# Fitting an antibody Fv to a DUF3263 protein from Mobilicoccus

The starting design is an antibody Fv that rests loops from both its heavy and light chains against the target, a DUF3263 domain-containing protein from Mobilicoccus.

Starting design: VH: EVQLVESGGGVVQPGRSLRLSCAASGFTFSKYRMHWVRQAPGKGLEWVAVIYKNGSNKYYADSVKGRFTISRDNSKSTLYLQMNNLRAEDTAVYYCARNYRERRGGRTISIYAIGYWGQGTLVTVSS VL: QSVLTQPPSVSAAPGQKVTISCSGSSSNIENLDVSWYQQLPGTAPKLLIYDNNKRPSGIPDRFSGSKSGTSATLGITGLQTGDEADYYCGTPDSSTGGFVFGGGTKLTVL

Target, possibly one domain of the full protein: MRRPYRSPGLSDRDREVIEIERRWGPGPSATPMKLDEAQERLGLDARSYTLVVNSLIDDPSAHAADPETMASLRQIRDAHRERHRPN

This is the structural model for those sequences.
Amino acid sequence: MRRPYRSPGLSDRDREVIEIERRWGPGPSATPMKLDEAQERLGLDARSYTLVVNSLIDDPSAHAADPETMASLRQIRDAHRERHRPN
Amino acid sequence: EVQLVESGGGVVQPGRSLRLSCAASGFTFSKYRMHWVRQAPGKGLEWVAVIYKNGSNKYYADSVKGRFTISRDNSKSTLYLQMNNLRAEDTAVYYCARNYRERRGGRTISIYAIGYWGQGTLVTVSS
Amino acid sequence: QSVLTQPPSVSAAPGQKVTISCSGSSSNIENLDVSWYQQLPGTAPKLLIYDNNKRPSGIPDRFSGSKSGTSATLGITGLQTGDEADYYCGTPDSSTGGFVFGGGTKLTVL
């Protein structure tokens, strides 16, 4: 069993969201599985899950708990923003 | 107790269609991922399809994409597999299966392992 | 070719230990949880190990599971003739959204 250690300042829900992202990885084909797991395990709908993930990308406690997962999510977000940047 | 009872198997000619059913009891059907898994005679297990609990997400093995459709009716606690354009290589025992669940920290959570299996229904595709 | 690779057969004498390997990838064994299934002759499969190393109620502790990297292992100690069966590893697979089984391992108790 793999579990991140408990970081101060994260709720149990936050830690479970980070774990969902870790398990399924960053690929866009994984999004439906993540949303199904979020609904099944946490009772979060797609909008709520997305909002939690977005808040964790900028949360230092999330980065302390799982640096690799959070760095990947941040990199994807930053790459998307760069492609849509006006010249 | 969890029970899964498959039906609808039989002998059919290639190119024909067949619909399998799985009657579920002993658990709240709408809360579970459901699978079809098949096993050709003398061969190993081959995962066929999964349907998530709300019925919106479905995934299939490449060998059956475009020919098979998994579906569920939560009001009847029944899982289905519609099999079209059947081929000889579809000959197998077809198992209905349900994910495992565990109590963890006062909650009951779904586990991806396939925890309960029916006894299977035989489909034979033969000329 | 199975996504998850298992040896086709293993054998050992009663009372001995046997291990069965399962080799996969980062889209399954490495990052997702492994389960093991026992199929006795003429019966439906039964869940033996879930979440890499946990046993459902009723499974004796001589069955154990572990994983490292992209490889998982089922261990059976105190081997009994009733353990003669086919054994399958399985995982979800994040690249496809589905589930995958290994090709299976036939255990013979000599």
């Amino acid at each position: 069993m793999r579990r991140p250690y408990r970081s101060p300042g994260l709720s149990d829900r936050d830690r479970e969201v980070i774990e969902i992202e870790r398990r399924w990885g960053p690929g866009p084909s994984a999004t439906p599985m993540k949303l199904d797991e979020a609904q099944e395990r946490l009772g979060l709908d797609a909008r709520s899950y997305t909002l939690v993930v977005n808040s964790l990308i900028d949360d230092p406690s999330a980065h302390a708990a799982d640096p690799e997962t959070m760095a990947s999510l941040r990199q994807i977000r930053d790459a998307h923003r760069e492609r849509h940047r006006p010249n | 107790e969890v029970q899964l009872v498959e039906s609808g198997g039989g002998v059919v000619q290639p190119g024909r269609s067949l619909r399998l059913s799985c009657a579920a009891s002993g658990f709240t059907f709408s809360k579970y991922r459901m699978h079809w898994v098949r096993q050709a005679p003398g061969k190993g297990l081959e995962w066929v399809a999964v349907i998530y609990k709300n019925g919106s997400n479905k995934y299939y093995a490449d060998s059956v994409k475009g020919r098979f459709t998994i579906s569920r009716d939560n009001s009847k606690s029944t899982l289905y597999l519609q099999m079209n354009n059947l081929r000889a290589e579809d000959t197998a025992v077809y198992y209905c299966a349900r994910n495992y669940r565990e109590r963890r920290g006062g909650r009951t959570i779904s586990i991806y392992a396939i925890g309960y299996w029916g006894q299977g229904t035989l489909v034979t595709v033969s000329s | 070719q199975s996504v998850l690779t298992q040896p086709p057969s293993v054998s050992a004498a009663p009372g001995q230990k046997v291990t069965i390997s399962c080799s996969g990838s980062s889209s399954n064994i490495e990052n997702l949880d492994v389960s093991w299934y026992q199929q006795l002759p003429g019966t439906a499969p039964k869940l033996l190990i879930y979440d890499n190393n946990k046993r459902p109620s009723g499974i004796p502790d001589r069955f154990s599971g572990s994983k490292s990297g992209t490889s998982a292992t089922l261990g059976i100690t105190g081997l009994q003739t009733g353990d003669e069966a086919d054994y399958y590893c399985g995982t979800p697979d994040s690249s496809t959204g589905g589930f995958v089984f290994g090709g299976g391992t036939k255990l013979t108790v000599l």

All structures and binding effects here are computed, and none has been tested by experiment. Residues are numbered sequentially along each chain, not by an antibody scheme.

Light Leu32, Pro92 and Ser94 gather with heavy Tyr112 around target Trp24. Next door, target Arg23 lies against light Leu32 and forms a salt bridge with light Asp33. Heavy Tyr59, Tyr52 and Ser110 touch target Pro32, Asp36 and Glu40, respectively, along an acidic helix. Heavy Tyr112 also hydrogen-bonds to target Glu37, and heavy Arg107 pairs with target Glu16.

Each variant is built from and compared with the working design, the best one so far.

## 1. Light Asn53

What does changing light asparagine 53 to valine do? Predicted affinity stays about the same. Neither side chain makes steady contact with the target from this CDR-L2 position, which may be why trading a polar amide for a hydrophobic group matters so little. The working design keeps asparagine.

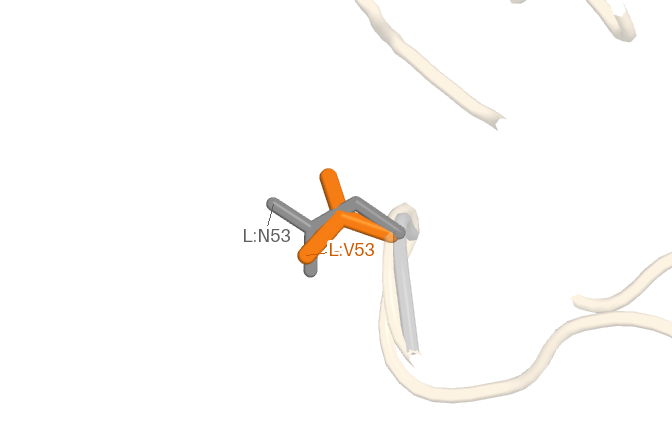
Light asparagine 53 to valine, with the old binder overlaid on the new pose, the old side chain gray and the new orange; target residues, otherwise blue, are too distant to draw. These views use one predicted model apiece and draw its polar contacts as dashes; the text follows the consensus of the predictions, so the two can differ.

## 2. Light Asp51

How does light aspartate 51 to tryptophan fare? It is computed to be unfavorable. This CDR-L2 aspartate has no consistent target partner, and the variant cannot be placed reliably on the target, so contacts do not explain the result. A bulky ring might crowd neighboring loops. The change is dropped.

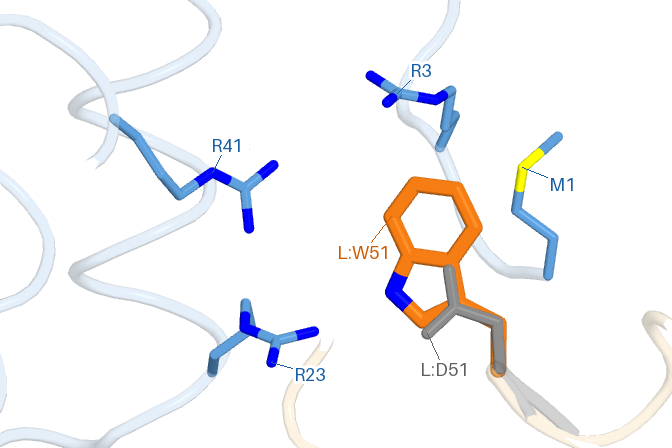
Light aspartate 51 to tryptophan, overlaid on the earlier pose, with target Met1, Arg3, Arg23 and Arg41.

## 3. Heavy Tyr112 and light Ser95

What follows from heavy tyrosine 112 to valine together with light serine 95 to alanine? The pair is predicted to destabilize the complex. The CDR-H3 tyrosine lies against target Trp24 and Glu37 and hydrogen-bonds to the latter, while the CDR-L3 serine only grazes target Ser29.

Valine lacks tyrosine's reach and hydroxyl, making it the likelier cause, but the variant's pose is uncertain and the two effects cannot be separated. Neither change is kept.

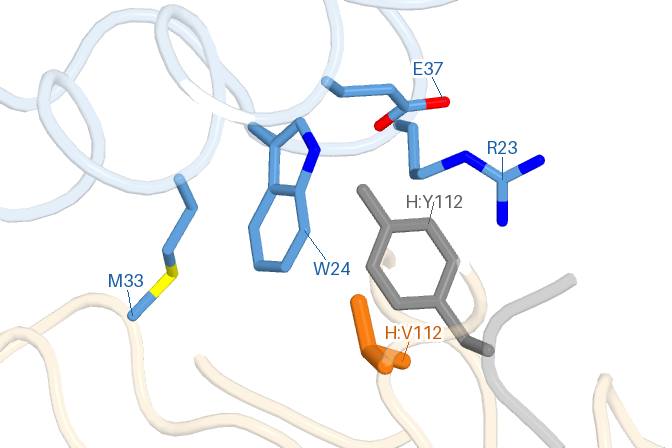
Heavy tyrosine 112 to valine, with target Arg23, Trp24, Met33 and Glu37.

## 4. Heavy Arg107 and light Asn52

What about heavy arginine 107 to asparagine with light asparagine 52 to lysine? Predicted affinity is lower. The CDR-H3 arginine forms a salt bridge with target Glu16, whereas the CDR-L2 asparagine has no lasting contact. A neutral side chain cannot keep that bridge, which may contribute, although no dependable pose emerges and the lysine could also matter. Both changes are discarded.

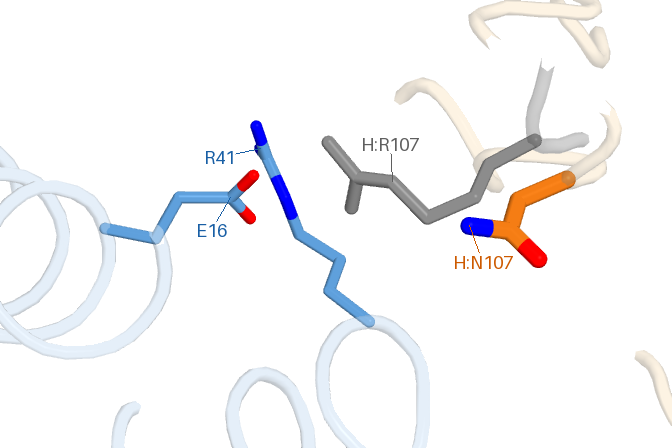
Heavy arginine 107 to asparagine, overlaid on the earlier pose, with target Glu16 and Arg41.

## 5. Heavy Arg107 and light Ser94

How does the design respond to heavy arginine 107 to proline and light serine 94 to aspartate? The combination is computed to be unfavorable. The original residues meet target Glu16 and Trp24, respectively, and where their replacements sit is unresolved. Proline removes a positive charge and restricts the CDR-H3 backbone, while aspartate puts a charge where CDR-L3 touches an aromatic ring. Either could be costly, and the working design stands.

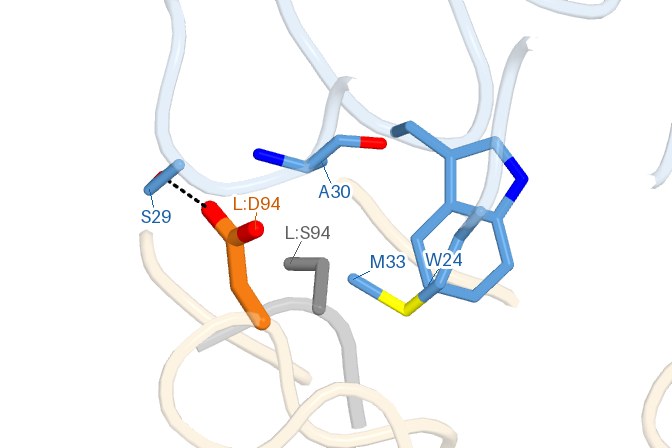
Light serine 94 to aspartate, with target Trp24, Ser29, Ala30 and Met33.

## 6. Light Leu32

What is the effect of light leucine 32 to asparagine? The change is predicted to destabilize the complex. This CDR-L1 leucine nestles against target Arg23 and Trp24, and the variant finds no convincing pose. Asparagine is similar in size but polar, suggesting that this patch prefers a hydrophobic partner. Leucine stays.

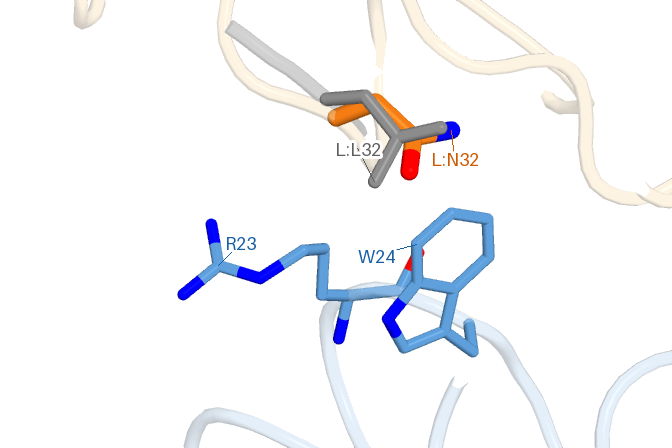
Light leucine 32 to asparagine, with target Arg23 and Trp24.

## 7. Light Asn53

What does light asparagine 53 to aspartate do? It is computed to be roughly neutral. Like asparagine and valine, aspartate has no steady target partner here, so the position appears tolerant of both charge and hydrophobicity. The change is not carried forward.

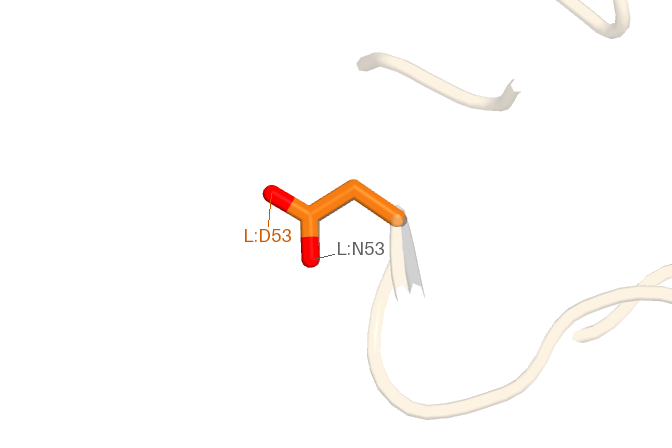
Light asparagine 53 to aspartate, with the old binder overlaid on the new pose and no target residue near enough to draw.

## 8. Heavy Ser110 and light Glu30

What comes of heavy serine 110 to threonine with light glutamate 30 to arginine? Predicted affinity is much higher. Where the CDR-H3 serine simply touches target Glu40, threonine hydrogen-bonds to it, through both backbone and side chain. In CDR-L1, a glutamate with no regular partner gives way to an arginine that forms a salt bridge with target Glu68. Light Asn31 also settles against target Arg23, while light Asp33 loses its bridge to that residue.

Threonine's branching may steady its loop, and the charge reversal plausibly suits an acidic neighbor, but neither can be credited alone. Both enter the working design.

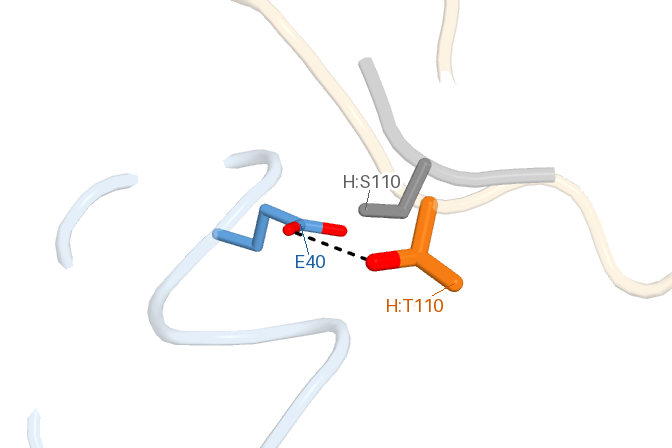
Heavy serine 110 to threonine beside target Glu40, with the old binder overlaid on the new pose.

## 9. Heavy Tyr59 and Thr110

How do heavy tyrosine 59 to phenylalanine and heavy threonine 110 to glutamate fare? Together they are predicted to destabilize the complex severely. In CDR-H2, phenylalanine keeps contact with target Pro32 and adds Met33, but gives up tyrosine's hydrogen bond to the backbone of target Ser29. Glutamate retains only the backbone bond to target Glu40 and brings its negative charge near target Asp36. Heavy Tyr112 also loses hold of target Glu37, although light Asp33 regains target Arg23.

Repulsion and lost hydrogen bonds may both contribute. Neither change is adopted.

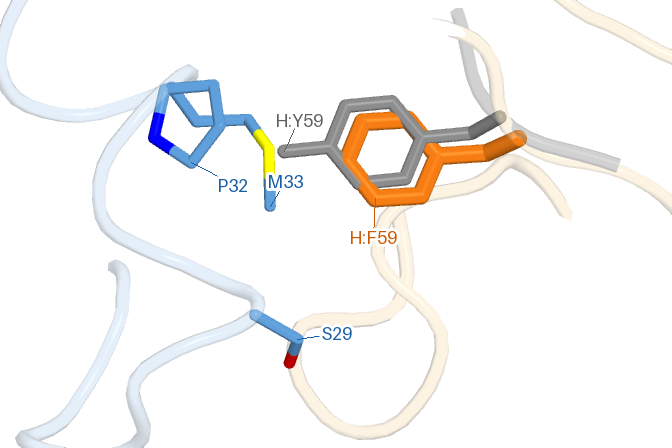
Heavy tyrosine 59 to phenylalanine, with target Ser29, Pro32 and Met33.

## 10. Heavy Arg33 and Lys53

What happens with heavy arginine 33 to tyrosine and heavy lysine 53 to arginine? The pair is computed to be favorable. In CDR-H1, tyrosine replaces a salt bridge to target Asp36 with a hydrogen bond and close packing. In CDR-H2, arginine bridges both target Asp36 and Glu40, where lysine reaches only Glu40. Light Asp33 recovers its bridge to target Arg23, and heavy Tyr112 loses its hydrogen bond to target Glu37.

The changes may complement each other, with arginine's broad charged group taking over the pairing that tyrosine gives up. Both are carried forward.

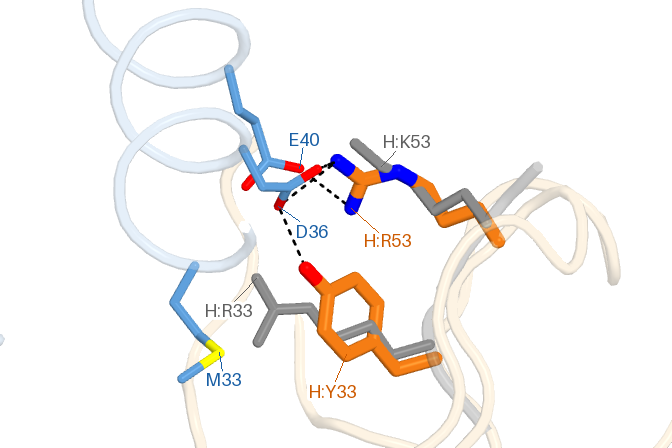
Heavy lysine 53 to arginine and heavy arginine 33 to tyrosine, with target Met33, Asp36 and Glu40.

## 11. Heavy Tyr52

What does heavy tyrosine 52 to phenylalanine do? It is predicted to stabilize the complex. Both CDR-H2 rings rest on target Pro32 and Met33, and phenylalanine also touches target Asp36. Nearby, heavy Tyr33 gains contact with target Met33, and heavy Tyr59 with target Pro32. Heavy Tyr112 exchanges packing against target Glu37 for a hydrogen bond.

Removing the hydroxyl may let the aromatic cluster fit this partly hydrophobic stretch of helix more snugly. Phenylalanine joins the working design.

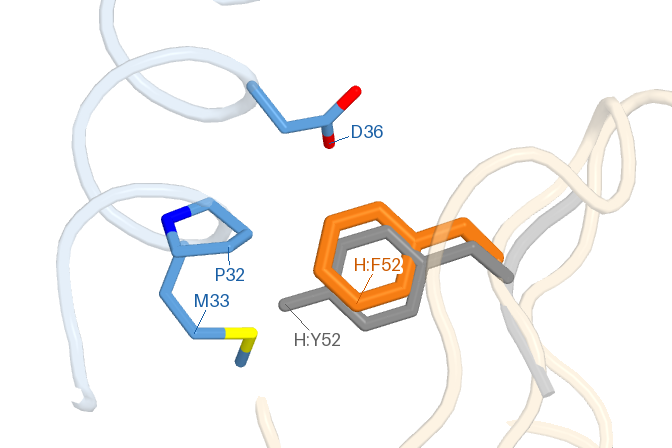
Heavy tyrosine 52 to phenylalanine, with target Pro32, Met33 and Asp36.

## 12. Heavy Tyr112 and light Arg30

What results from heavy tyrosine 112 to arginine with light arginine 30 to valine? The variant has lower predicted affinity. Heavy Arg112 still touches target Trp24 and Met33, and replaces the hydrogen bond to target Glu37 with salt bridges to Asp36 and Glu37. Light Arg30 by now only brushes target Arg22 and Glu68, and valine brushes just Arg22.

These contacts offer no clear explanation. Burying a flexible, charged side chain may cost more than its bridges repay, or the lost light-chain charge may matter. Both changes are dropped.

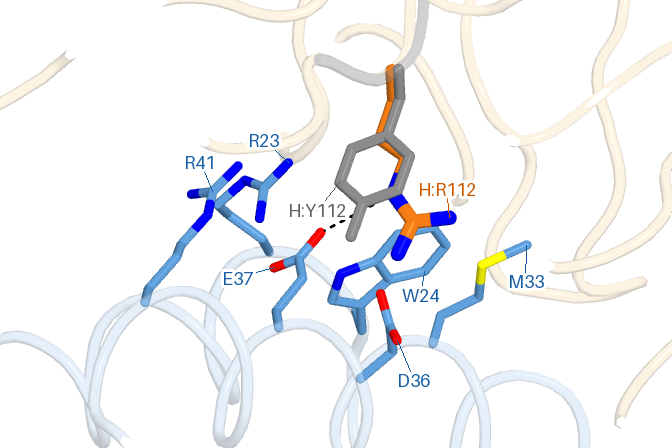
Heavy tyrosine 112 to arginine, with target Arg23, Trp24, Met33, Asp36, Glu37 and Arg41.

## 13. Heavy Tyr112

How does heavy tyrosine 112 to histidine compare? Predicted affinity is essentially unchanged. Histidine reproduces tyrosine's packing against target Trp24 and Met33 and its hydrogen bond to target Glu37. A flat ring bearing a hydrogen-bond donor seems sufficient here. The working design retains tyrosine.

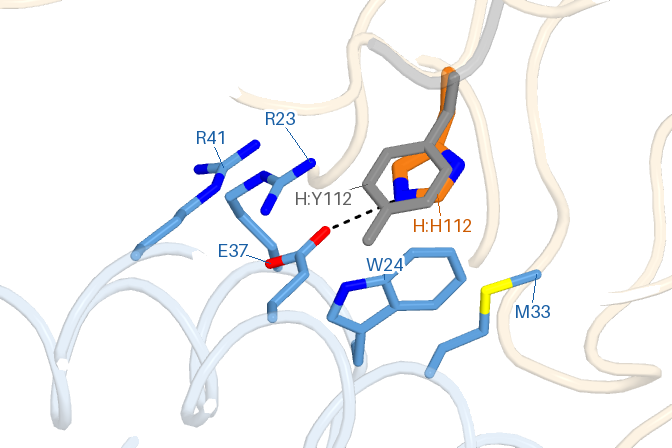
Heavy tyrosine 112 to histidine, with target Arg23, Trp24, Met33, Glu37 and Arg41.

## 14. Light Asn31 and Leu32

What about light asparagine 31 to arginine with light leucine 32 to arginine? The combination is computed to be unfavorable. Light Arg31 keeps the backbone hydrogen bond to target Arg22 and shifts its packing from target Arg23 to Arg22 and Glu68. It also forms salt bridges with target Asp66 and Glu68 and a hydrogen bond with target Thr69. Light Arg32 stays against target Arg23 and bonds to the backbone of target Arg22 and Arg23, but leaves Trp24.

Elsewhere, light Asp33 gains a bridge to target Arg22, and heavy Tyr112 loses its bond to target Glu37. The added polar contacts apparently fail to offset the losses, and neither change is kept.

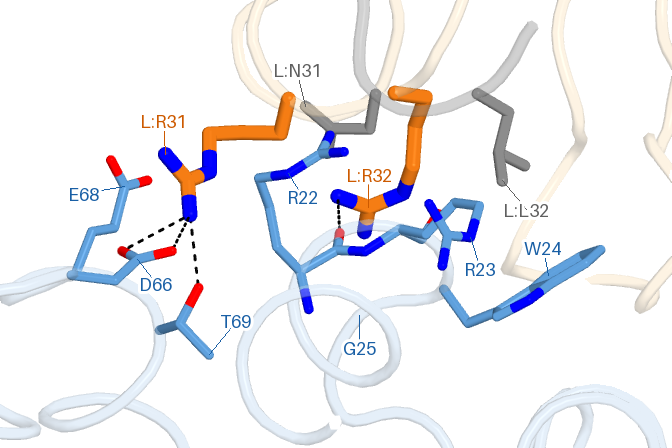
Light asparagine 31 to arginine and light leucine 32 to arginine, with target Arg22, Arg23, Trp24, Asp66, Glu68 and Thr69.

## 15. Light Leu32

What does light leucine 32 to arginine do alone? Predicted affinity is far lower. Arginine again trades contact with target Trp24 for hydrogen bonds to the backbone of target Arg22 and Arg23. Heavy Phe52 parts from target Asp36, heavy Tyr112 loses its bond to target Glu37, and light Asn31 leaves target Arg23 to bond with Glu68. Target Arg22 gains a bridge to light Asp33 but also faces the like charge of light Lys67.

Asparagine is also computed to be unfavorable here, so leucine's hydrophobic contact probably matters. The milder loss in variant 14 suggests that light Arg31 partly compensates there. Leucine remains.

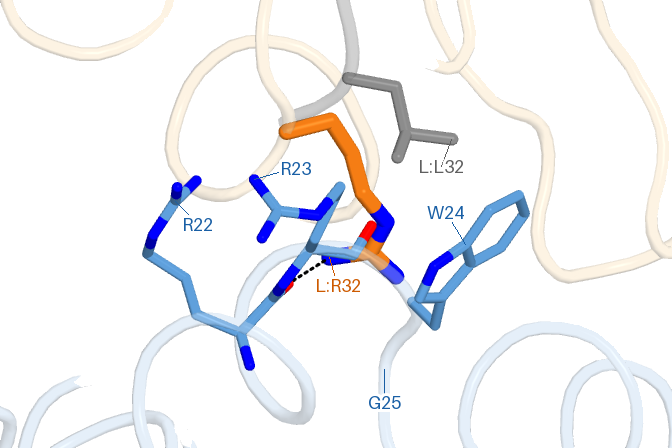
Light leucine 32 to arginine, with target Arg22, Arg23, Trp24 and Gly25.

## 16. Heavy Phe52 and light Pro92

How do heavy phenylalanine 52 to leucine and light proline 92 to glutamine fare? The complex is predicted to be about as stable as before. Leucine holds target Pro32 and Met33 but not Asp36. In CDR-L3, glutamine replaces proline's packing against target Trp24 with a hydrogen bond to its backbone.

The pose shifts, and heavy Lys31 takes over from heavy Arg53 and Arg101 in pairing with target Glu40. Heavy Tyr33 and Arg53 gain packing against target Trp24 and Asp36, respectively, while heavy Tyr59 leaves target Pro32. Gains and losses may cancel, so neither change is necessarily neutral alone. The working design is unchanged.

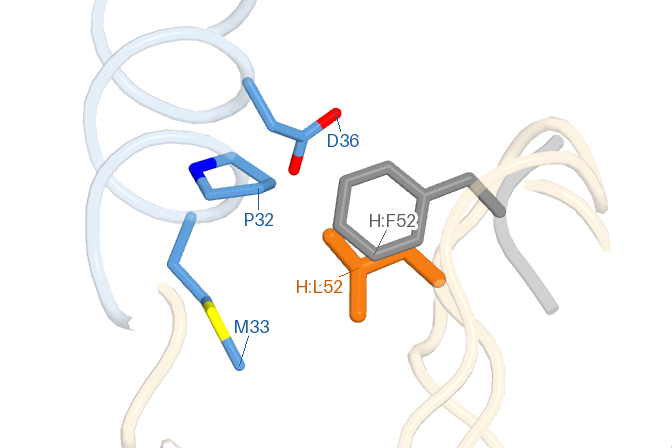
Heavy phenylalanine 52 to leucine, with target Pro32, Met33 and Asp36.

## The resulting design

Variant 11 is the best overall, with a confidently modeled interface and much higher predicted affinity than the start. It carries heavy arginine 33 to tyrosine, tyrosine 52 to phenylalanine, lysine 53 to arginine and serine 110 to threonine, plus light glutamate 30 to arginine.

Its sequence: VH: EVQLVESGGGVVQPGRSLRLSCAASGFTFSKYYMHWVRQAPGKGLEWVAVIFRNGSNKYYADSVKGRFTISRDNSKSTLYLQMNNLRAEDTAVYYCARNYRERRGGRTITIYAIGYWGQGTLVTVSS VL: QSVLTQPPSVSAAPGQKVTISCSGSSSNIRNLDVSWYQQLPGTAPKLLIYDNNKRPSGIPDRFSGSKSGTSATLGITGLQTGDEADYYCGTPDSSTGGFVFGGGTKLTVL

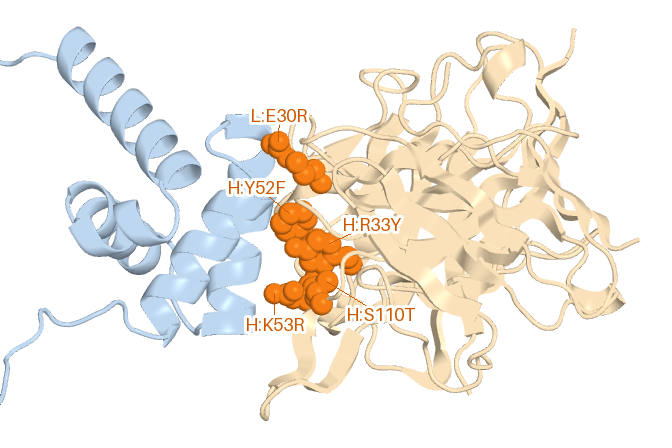
The whole final complex, with the target pale blue, the binder pale orange and side chains that differ from the start as orange spheres.

## What this target wants

Around target Trp24, the predictions favor hydrophobic and aromatic packing. Light Leu32 is the clearest case, with light Pro92 and Ser94 alongside. Heavy position 112 suits a ring that can also hydrogen-bond to target Glu37, either tyrosine or histidine.

At target Pro32 and Met33, they favor the aromatic cluster of heavy Tyr33, Phe52 and Tyr59, with phenylalanine preferred to tyrosine at 52. Target Asp36 and Glu40 suit positive charges and hydrogen-bond donors, supplied by heavy Arg53, Arg101, Tyr33 and Thr110. Support for heavy Tyr33 with Arg53, and for heavy Thr110 with light Arg30, applies only to each pair.

The predictions argue against polar or charged replacements for light Leu32 and against tryptophan at light 51. More tentatively, they disfavor an acid at heavy 110, valine or arginine at heavy 112, and removing heavy Arg107 or the hydroxyl of heavy Tyr59. Light 53 appears indifferent. Extra salt bridges do not guarantee higher predicted affinity: the favored designs add polar contacts while keeping the packing around target Trp24 intact.